Substitutions in a minibinder against a uracil-DNA glycosylase-like protein

Our target is a bacterial uracil-DNA glycosylase-like domain-containing protein.

Here is its sequence: MAKKREAVEFSYSFETLADYLCAGLDVISIGLNPSLNSVRDGFYFATPQNRFWRALNGSGLVDEPIEPSVAGVERLFHEHGIGFTDVVKRPTNSGSKLRAADYREWSPILHDRLLQFQPQVAWFHGKQAYSNYLRYTQNVRVPSIEWGEQSERIGNSMVFVTPNPSPANAAFSLQVLTEWDQRLKTLLQV

And here is the starting binder: SDIDIAGMMEDDGEMFITNTMLDIEDLETSGIAGTPASLRRQAQLRALLRALQEAYEAKKRASQ

Modelled complex:
């Protein structure tokens, strides 16, 4: 029988993607902020050209391919221990529209949630997501970040940083993104 | 296969641009935003931002 868990609900004064957060997760997927397309469709990484789902399905993190959908996110959460949230919960059509005030407001909230839930791995999608989180929670201007596992932890959580799967990030192929997801799988097994 | 570090520098370039934009915005909202010293630093940061954006675009064109 599949393990059952329930997401802790958080309320927002604006329409955004629900968080999939609780204790005991293997990994929390952390994007920079929701896209307007994803909010409209109601699930994470909903833009058809986004490589998140194809990379995940090709990586071995799941037993069989999961269709991009609300139900798909719920399966990842309930059956595979994969949570979902963002550094900034305010949706935009481009991450370049985020401002210092957004990161100043939302990064500390994410930090408190990560310390509350303590996943095995905090998985940031892109160096900007992780860098901006650090800037407004640790008061650190990070000149460079390496891909993959970071030397610093968030509480007891390992930190894993991989390229943003957004189609706007043309520098990284689906194959490269899939290989990073395979490395995440390996990290979780140790 | 090894991941191309040069390709990651394009992503790092965007991070440096973002950091400079955030420096400007943090300074603009500070209690010292209007002082002559702060205004000079804001101008220096905007010049840096322009130079970084130009370098990033030039690097992107060269990689195509």
């Amino acid at each position: 029988m599949a393990k059952k868990r329930e997401a802790v609900e958080f309320s927002y004064s604006f329409e955004t993607l629900a968080d999939y957060l609780c204790a005991g997760l293997d990994v929390i997927s952390i994007g920079l902020n929701p896209s307007l397309n994803s909010v409209r469709d109601g699930f994470y990484f909903a833009t058809p050209q986004n490589r998140f789902w194809r990379a995940l399905n090709g990586s071995g993190l799941v037993d069989e391919p999961i269709e991009p959908s609300v139900a798909g996110v719920e399966r990842l959460f309930h059956e595979h221990g994969i949570g979902f949230t963002d550094v900034v919960k305010r949706p935009t059509n481009s991450g370049s529209k985020l401002r210092a005030a957004d990161y100043r407001e939302w990064s500390p909230i994410l930090h408190d949630r990560l310390l509350q839930f303590q996943p095995q791995v905090a998985w940031f999608h892109g160096k900007q997501a992780y860098s901006n989180y650090l800037r407004y929670t640790q008061n650190v201007r990070v000149p460079s970040i390496e891909w993959g596992e970071q030397s610093e932890r968030i509480g007891n959580s390992m930190v894993f940083v991989t390229p943003n799967p957004s189609p706007a990030n043309a520098a990284f192929s689906l194959q490269v993104l899939t290989e990073w997801d395979q490395r995440l799988k390996t990290l979780l097994q140790v | 296969s090894d991941i191309d570090i040069a390709g990651m520098m394009e992503d790092d370039g965007e991070m440096f641009i973002t950091n400079t934009m955030l420096d400007i915005e943090d300074l603009e909202t500070s209690g010292i935003a209007g002082t002559p010293a702060s205004l000079r630093r804001q101008a220096q940061l905007r010049a840096l931002l322009r130079a970084l954006q130009e370098a990033y675009e030039a690097k992107k064109r060269a990689s195509q």

Every structure and binding outcome that follows is computed rather than measured.

We begin with Leu22Val/Glu25Asp, in the binder's first helix. All told, this variant is predicted to bind more weakly. Originally, Leu22 rests against the target's Ala100, Tyr103 and Arg135, while Glu25 hydrogen-bonds to the backbone of that alanine. The variant has no reliable placement, but both replacements are shorter and may fall out of reach.

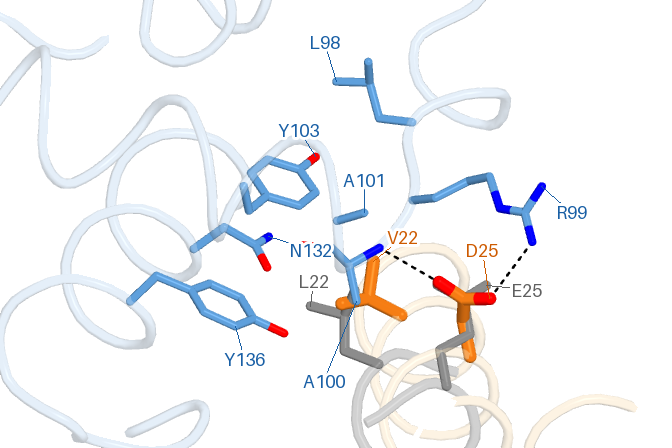
Leu22Val/Glu25Asp, with old side chains gray, new ones orange, and target residues including Arg99, Ala100 and Tyr103 blue. Each close-up shows one of several predicted models, with close polar atoms joined by dashes; the discussion ignores those that don't recur across predictions.

With Ser1Arg/Asn19Trp/Leu22Glu, the predicted interaction suffers badly. Binder Asn19 only grazes the target around Ser131 and Arg135, so tryptophan may crowd that spot, while glutamate puts a charge into leucine's nonpolar contact. Without a dependable pose, both ideas remain inferences.

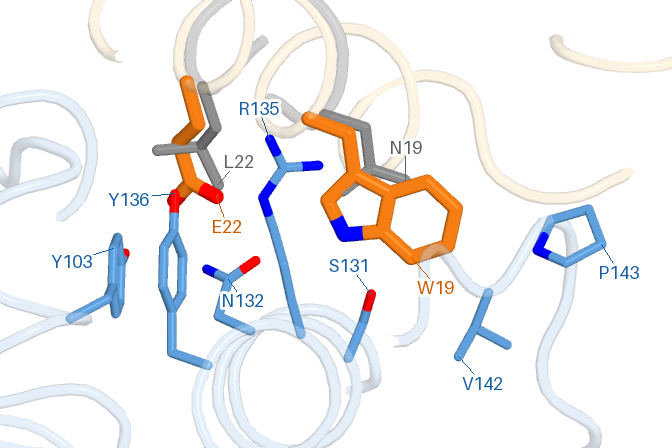
Asn19Trp/Leu22Glu overlaid on the earlier pose, near target Tyr103, Ser131 and Arg135.

For Glu14Gln/Leu22Glu, the direction of predicted binding is sharply downward. The binder's position becomes uncertain. Since its Glu14 merely brushes target Gln128, the lost leucine packing is the likelier cause, though we cannot separate the two.

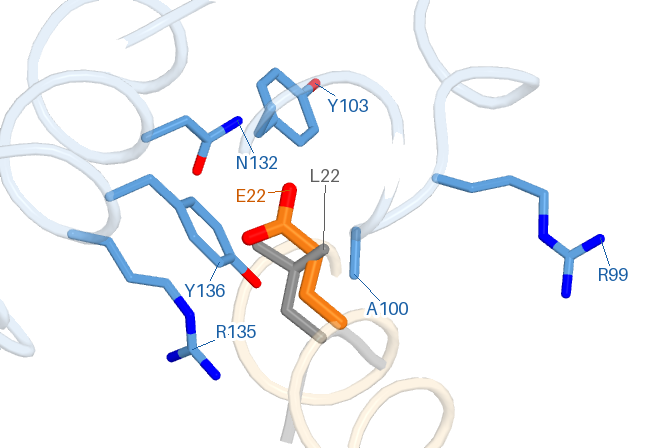
Leu22Glu overlaid on the earlier pose, among target Ala100, Tyr103 and Arg135.

So here's the deal with Phe16Trp/Leu22Glu: it is predicted to bind about the same. The binder sits differently, however. Its position 16, previously without a steady partner, now lies against target Arg99, and its Glu22 hydrogen-bonds to target Ser131. Losing the leucine thus seems tolerable in another arrangement, but the starting sequence remains our working design.

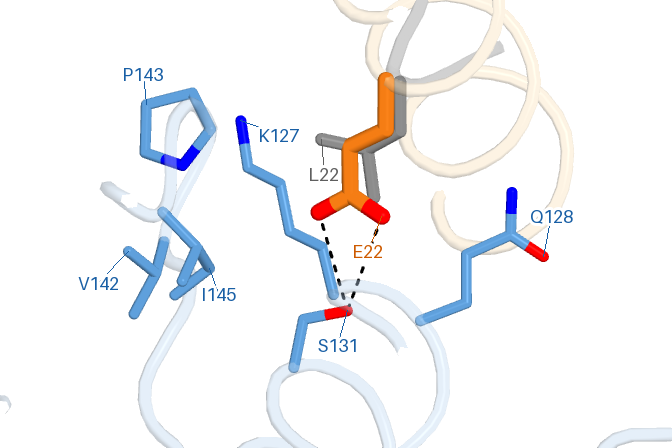
Leu22Glu with the old binder overlaid on the new pose, near target Lys127, Gln128 and Ser131.

In this model, Leu22Ala/Asp26Leu appears to leave the binder far worse at binding. Binder Asp26 normally forms salt bridges with target Arg104 and Arg135 and a hydrogen bond with target Tyr136. Leucine can do neither, and alanine offers little packing at 22, which may explain why no clear pose emerges.

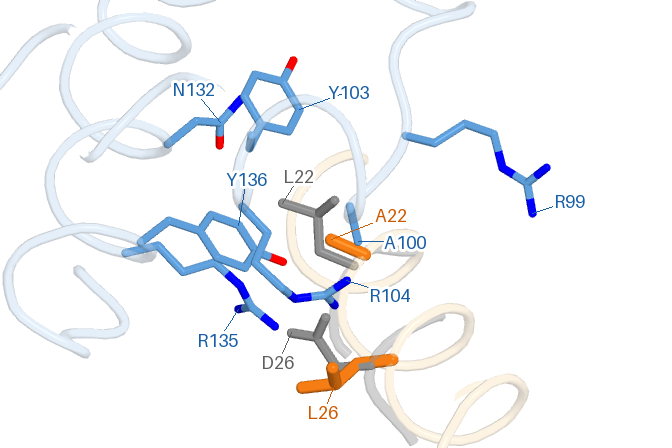
Leu22Ala/Asp26Leu on the earlier pose, beside target Tyr103, Arg104, Arg135 and Tyr136.

All told, Asp12Trp/Asp23Glu is expected to bind far more weakly. In the working design, Asp12 pairs with target Lys127, and Asp23 with target Arg135 and Arg141. The variant cannot be placed reliably; removing one charge and extending the other may upset those salt bridges.

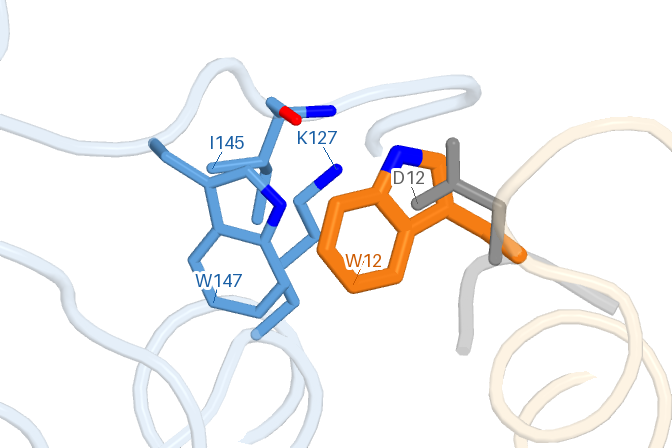
Asp12Trp on the earlier pose, beside target Lys127, Ile145 and Trp147.

The modelled interaction with Phe16Leu/Asn19Pro/Asp23Asn suffers greatly. Asparagine removes the charge facing target Arg135 and Arg141, and proline, lacking a backbone amide hydrogen, tends to break a helix. Either could account for the absence of a settled pose.

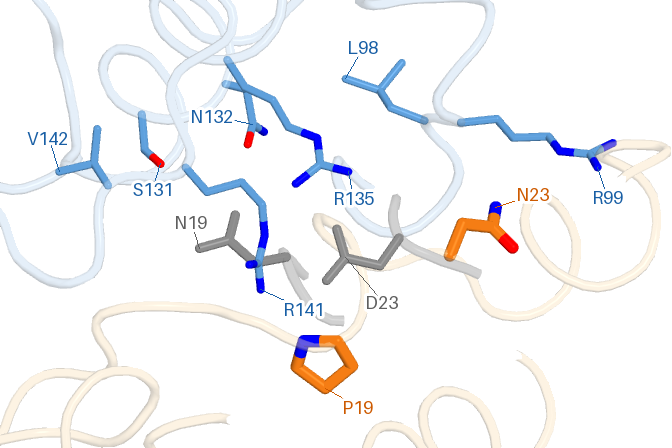
Asn19Pro/Asp23Asn on the earlier pose, near target Asn132, Arg135 and Arg141.

For Met15Glu/Leu22Met/Glu25Gly, predicted binding heads steeply downward. Three binder contacts change together: Met15 with target Ser131, Leu22 with the patch around target Tyr103, and Glu25 with target Arg99 and Ala100. Glycine may also loosen the helix, though we have no trustworthy complex to inspect.

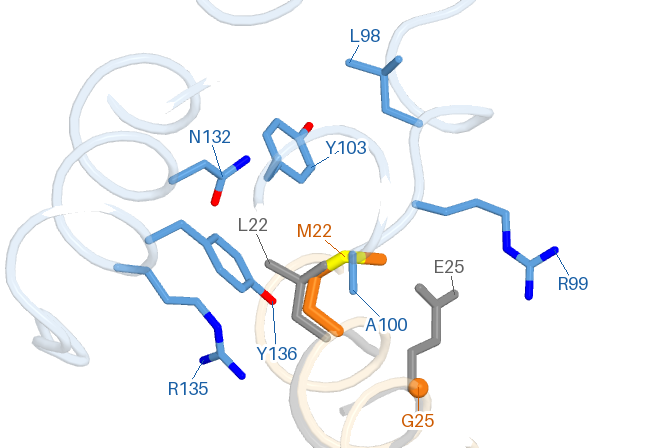
Leu22Met/Glu25Gly on the earlier pose, near target Arg99, Ala100 and Tyr103.

Here's the deal with Phe16Leu/Glu25Pro: it is predicted to bind much worse. Its placement is unresolved. Binder Phe16 has no lasting contact to lose, so suspicion falls on proline, which gives up the hydrogen bond to target Ala100 and probably strains the helix.

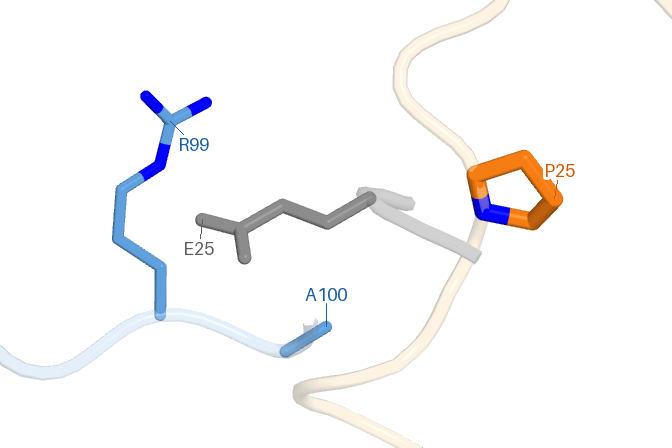
Glu25Pro on the earlier pose, beside target Arg99 and Ala100.

In this model, Glu10Asn/Asp12Thr/Asn19Ala appears to improve binding, and it becomes the working design. The binder loses a faint touch on target Ala171 and its salt bridge to target Lys127. In exchange, Ala19 settles against target Arg141, and the unchanged Phe16 reaches target Val142. Small, helix-friendly alanine may allow a closer fit, but no substitution is isolated here.

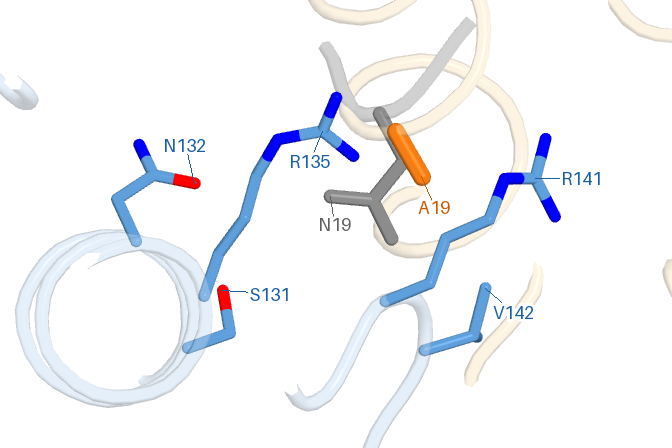
Asn19Ala among target Arg135, Arg141 and Val142.

All told, Ile3Ala/Thr20Ser is predicted to bind about as before, so we leave it behind. Binder position 3 has no steady contact in either design, and position 20 only skims target Arg141. Binder Met15 gains packing against target Ser131 and Pro143, without evident benefit.

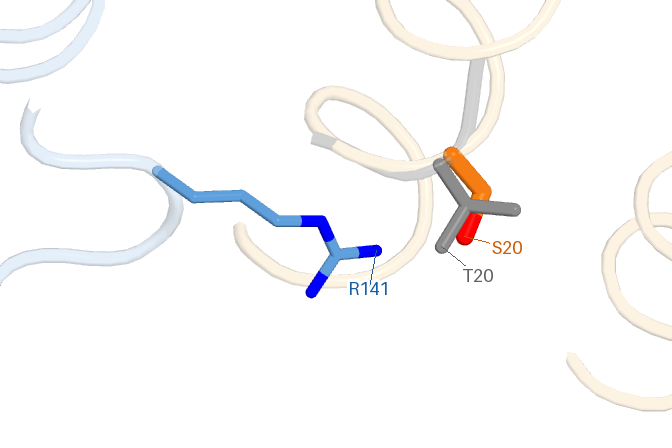
Thr20Ser beside target Arg141.

With Met9Asp/Thr18Val, the predicted interaction benefits, and we carry both forward. Position 9, in a binder loop, goes from having no regular partner to a salt bridge with target Lys127. Val18 keeps threonine's packing against target Gln128 but loses its hydrogen bond. Elsewhere, binder Asp11, Thr12 and Met15 gain contacts with target Trp147, Lys127 and Ser131, respectively, while Ala19 eases off target Arg141. The new charge pair plausibly helps.

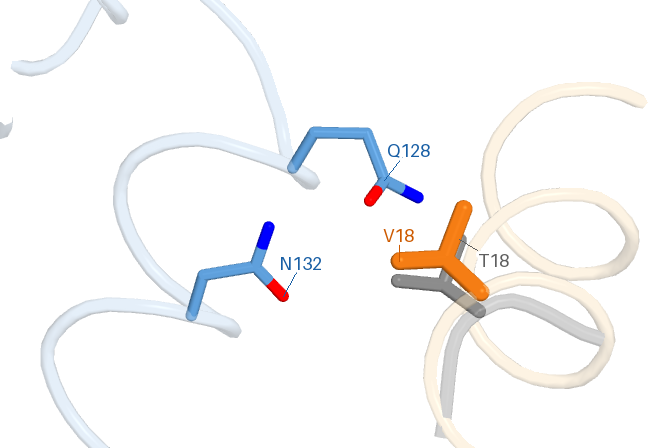
Thr18Val beside target Gln128 and Asn132.

For Asp9Tyr/Glu14Gln/Ala19Val, computed binding goes a long way down. Tyrosine cannot keep the salt bridge to target Lys127, and branched valine suits a helix less well than alanine. Binder Glu14 bonds to target Gln128 through its backbone, which glutamine could also do. With no firm pose, the cause stays open.

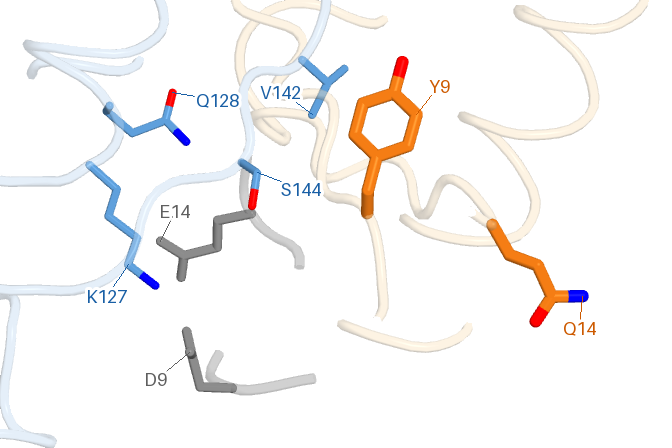
Asp9Tyr/Glu14Gln on the earlier pose, near target Lys127 and Gln128.

The story with Glu14Asn/Thr20Tyr is that it is predicted to bind worse. Asn14 hydrogen-bonds to target Gln128 where the backbone did before, and Tyr20 still just grazes target Arg141. Contacts with target Phe172 and Asn169 appear, while some packing against target Lys127 and Pro143 disappears. This trade does not clearly explain the decline.

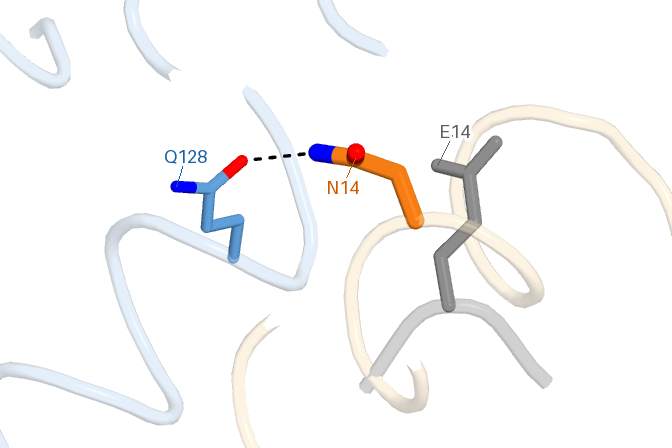
Glu14Asn beside target Gln128.

In this model, Met15Phe/Leu22Tyr appears to leave binding much poorer. Flexible Met15 fits among target Lys127, Ser131, Pro143 and Ile145, and Leu22 against target Ala100, Tyr103 and Arg135. Rigid aromatic rings may be too bulky for one or both sites, and the variant finds no convincing placement.

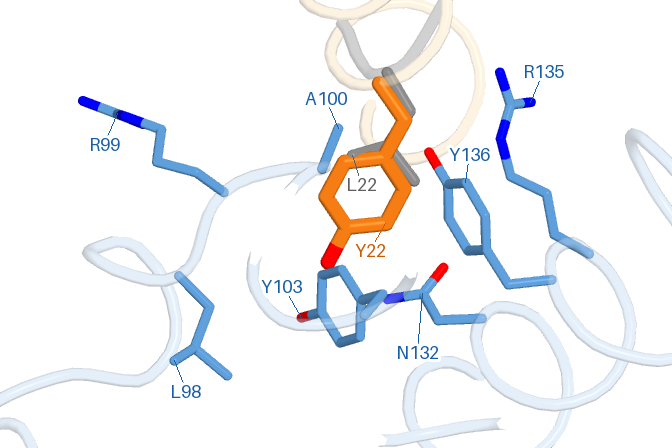
Leu22Tyr on the earlier pose, among target Ala100, Tyr103 and Arg135.

All told, Phe16His/Val18Ser is predicted to bind far more strongly, and we keep both. Ser18 retains contact with target Gln128 and adds hydrogen bonds to it and to target Asn132; a small hydroxyl seems well suited to these amides. His16 gives up packing against target Val142 and only brushes target Pro143, which binder Met15 no longer leans on. Binder Asp9 trades its salt bridge for contact with target Phe172, and Asp11 swaps packing against target Lys127 for hydrogen bonds to the target backbone there and at Asn164. Neither substitution can take the credit alone.

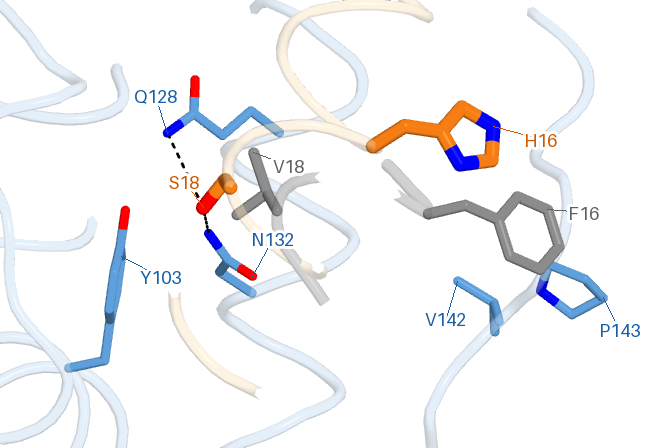
Phe16His/Val18Ser near target Gln128, Asn132, Val142 and Pro143.

That makes Met9Asp/Glu10Asn/Asp12Thr/Phe16His/Thr18Ser/Asn19Ala our best design overall, with a confidently modelled interface and far better predicted binding than the start.

Its sequence is: SDIDIAGMDNDTGEMHISATMLDIEDLETSGIAGTPASLRRQAQLRALLRALQEAYEAKKRASQ

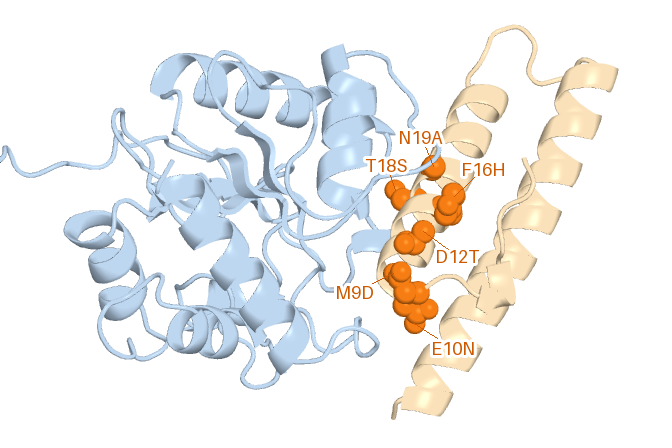
The whole final complex, with the target pale blue, the binder pale orange and the substituted side chains as orange spheres.

So what does this target want? The predictions favor an unbroken helix presenting acidic side chains to the target's arginines: Asp23 to Arg135 and Arg141, Asp26 to both of those and Arg104, and Glu25 to Arg99. They also favor medium-sized nonpolar residues on the binder, with Leu22 against the target's Tyr103 patch and Met15 near target Ile145.

Small side chains appear to suit the binder positions between them, serine at 18 for hydrogen bonding and alanine at 19 for fit. Toward the helix's beginning, Asp11 bonds to the target backbone and target Asn169, Thr12 bonds to target Lys127, and Asp9 rests on target Phe172. A salt bridge to that lysine seems optional.

The predictions disfavor proline within the helix, removing the acids at binder positions 23, 25 and 26, adding bulk at 19, and replacing Met15 or Leu22, although one design tolerates losing the leucine in a different pose. Because the substitutions always come in groups, each of these preferences remains an inference.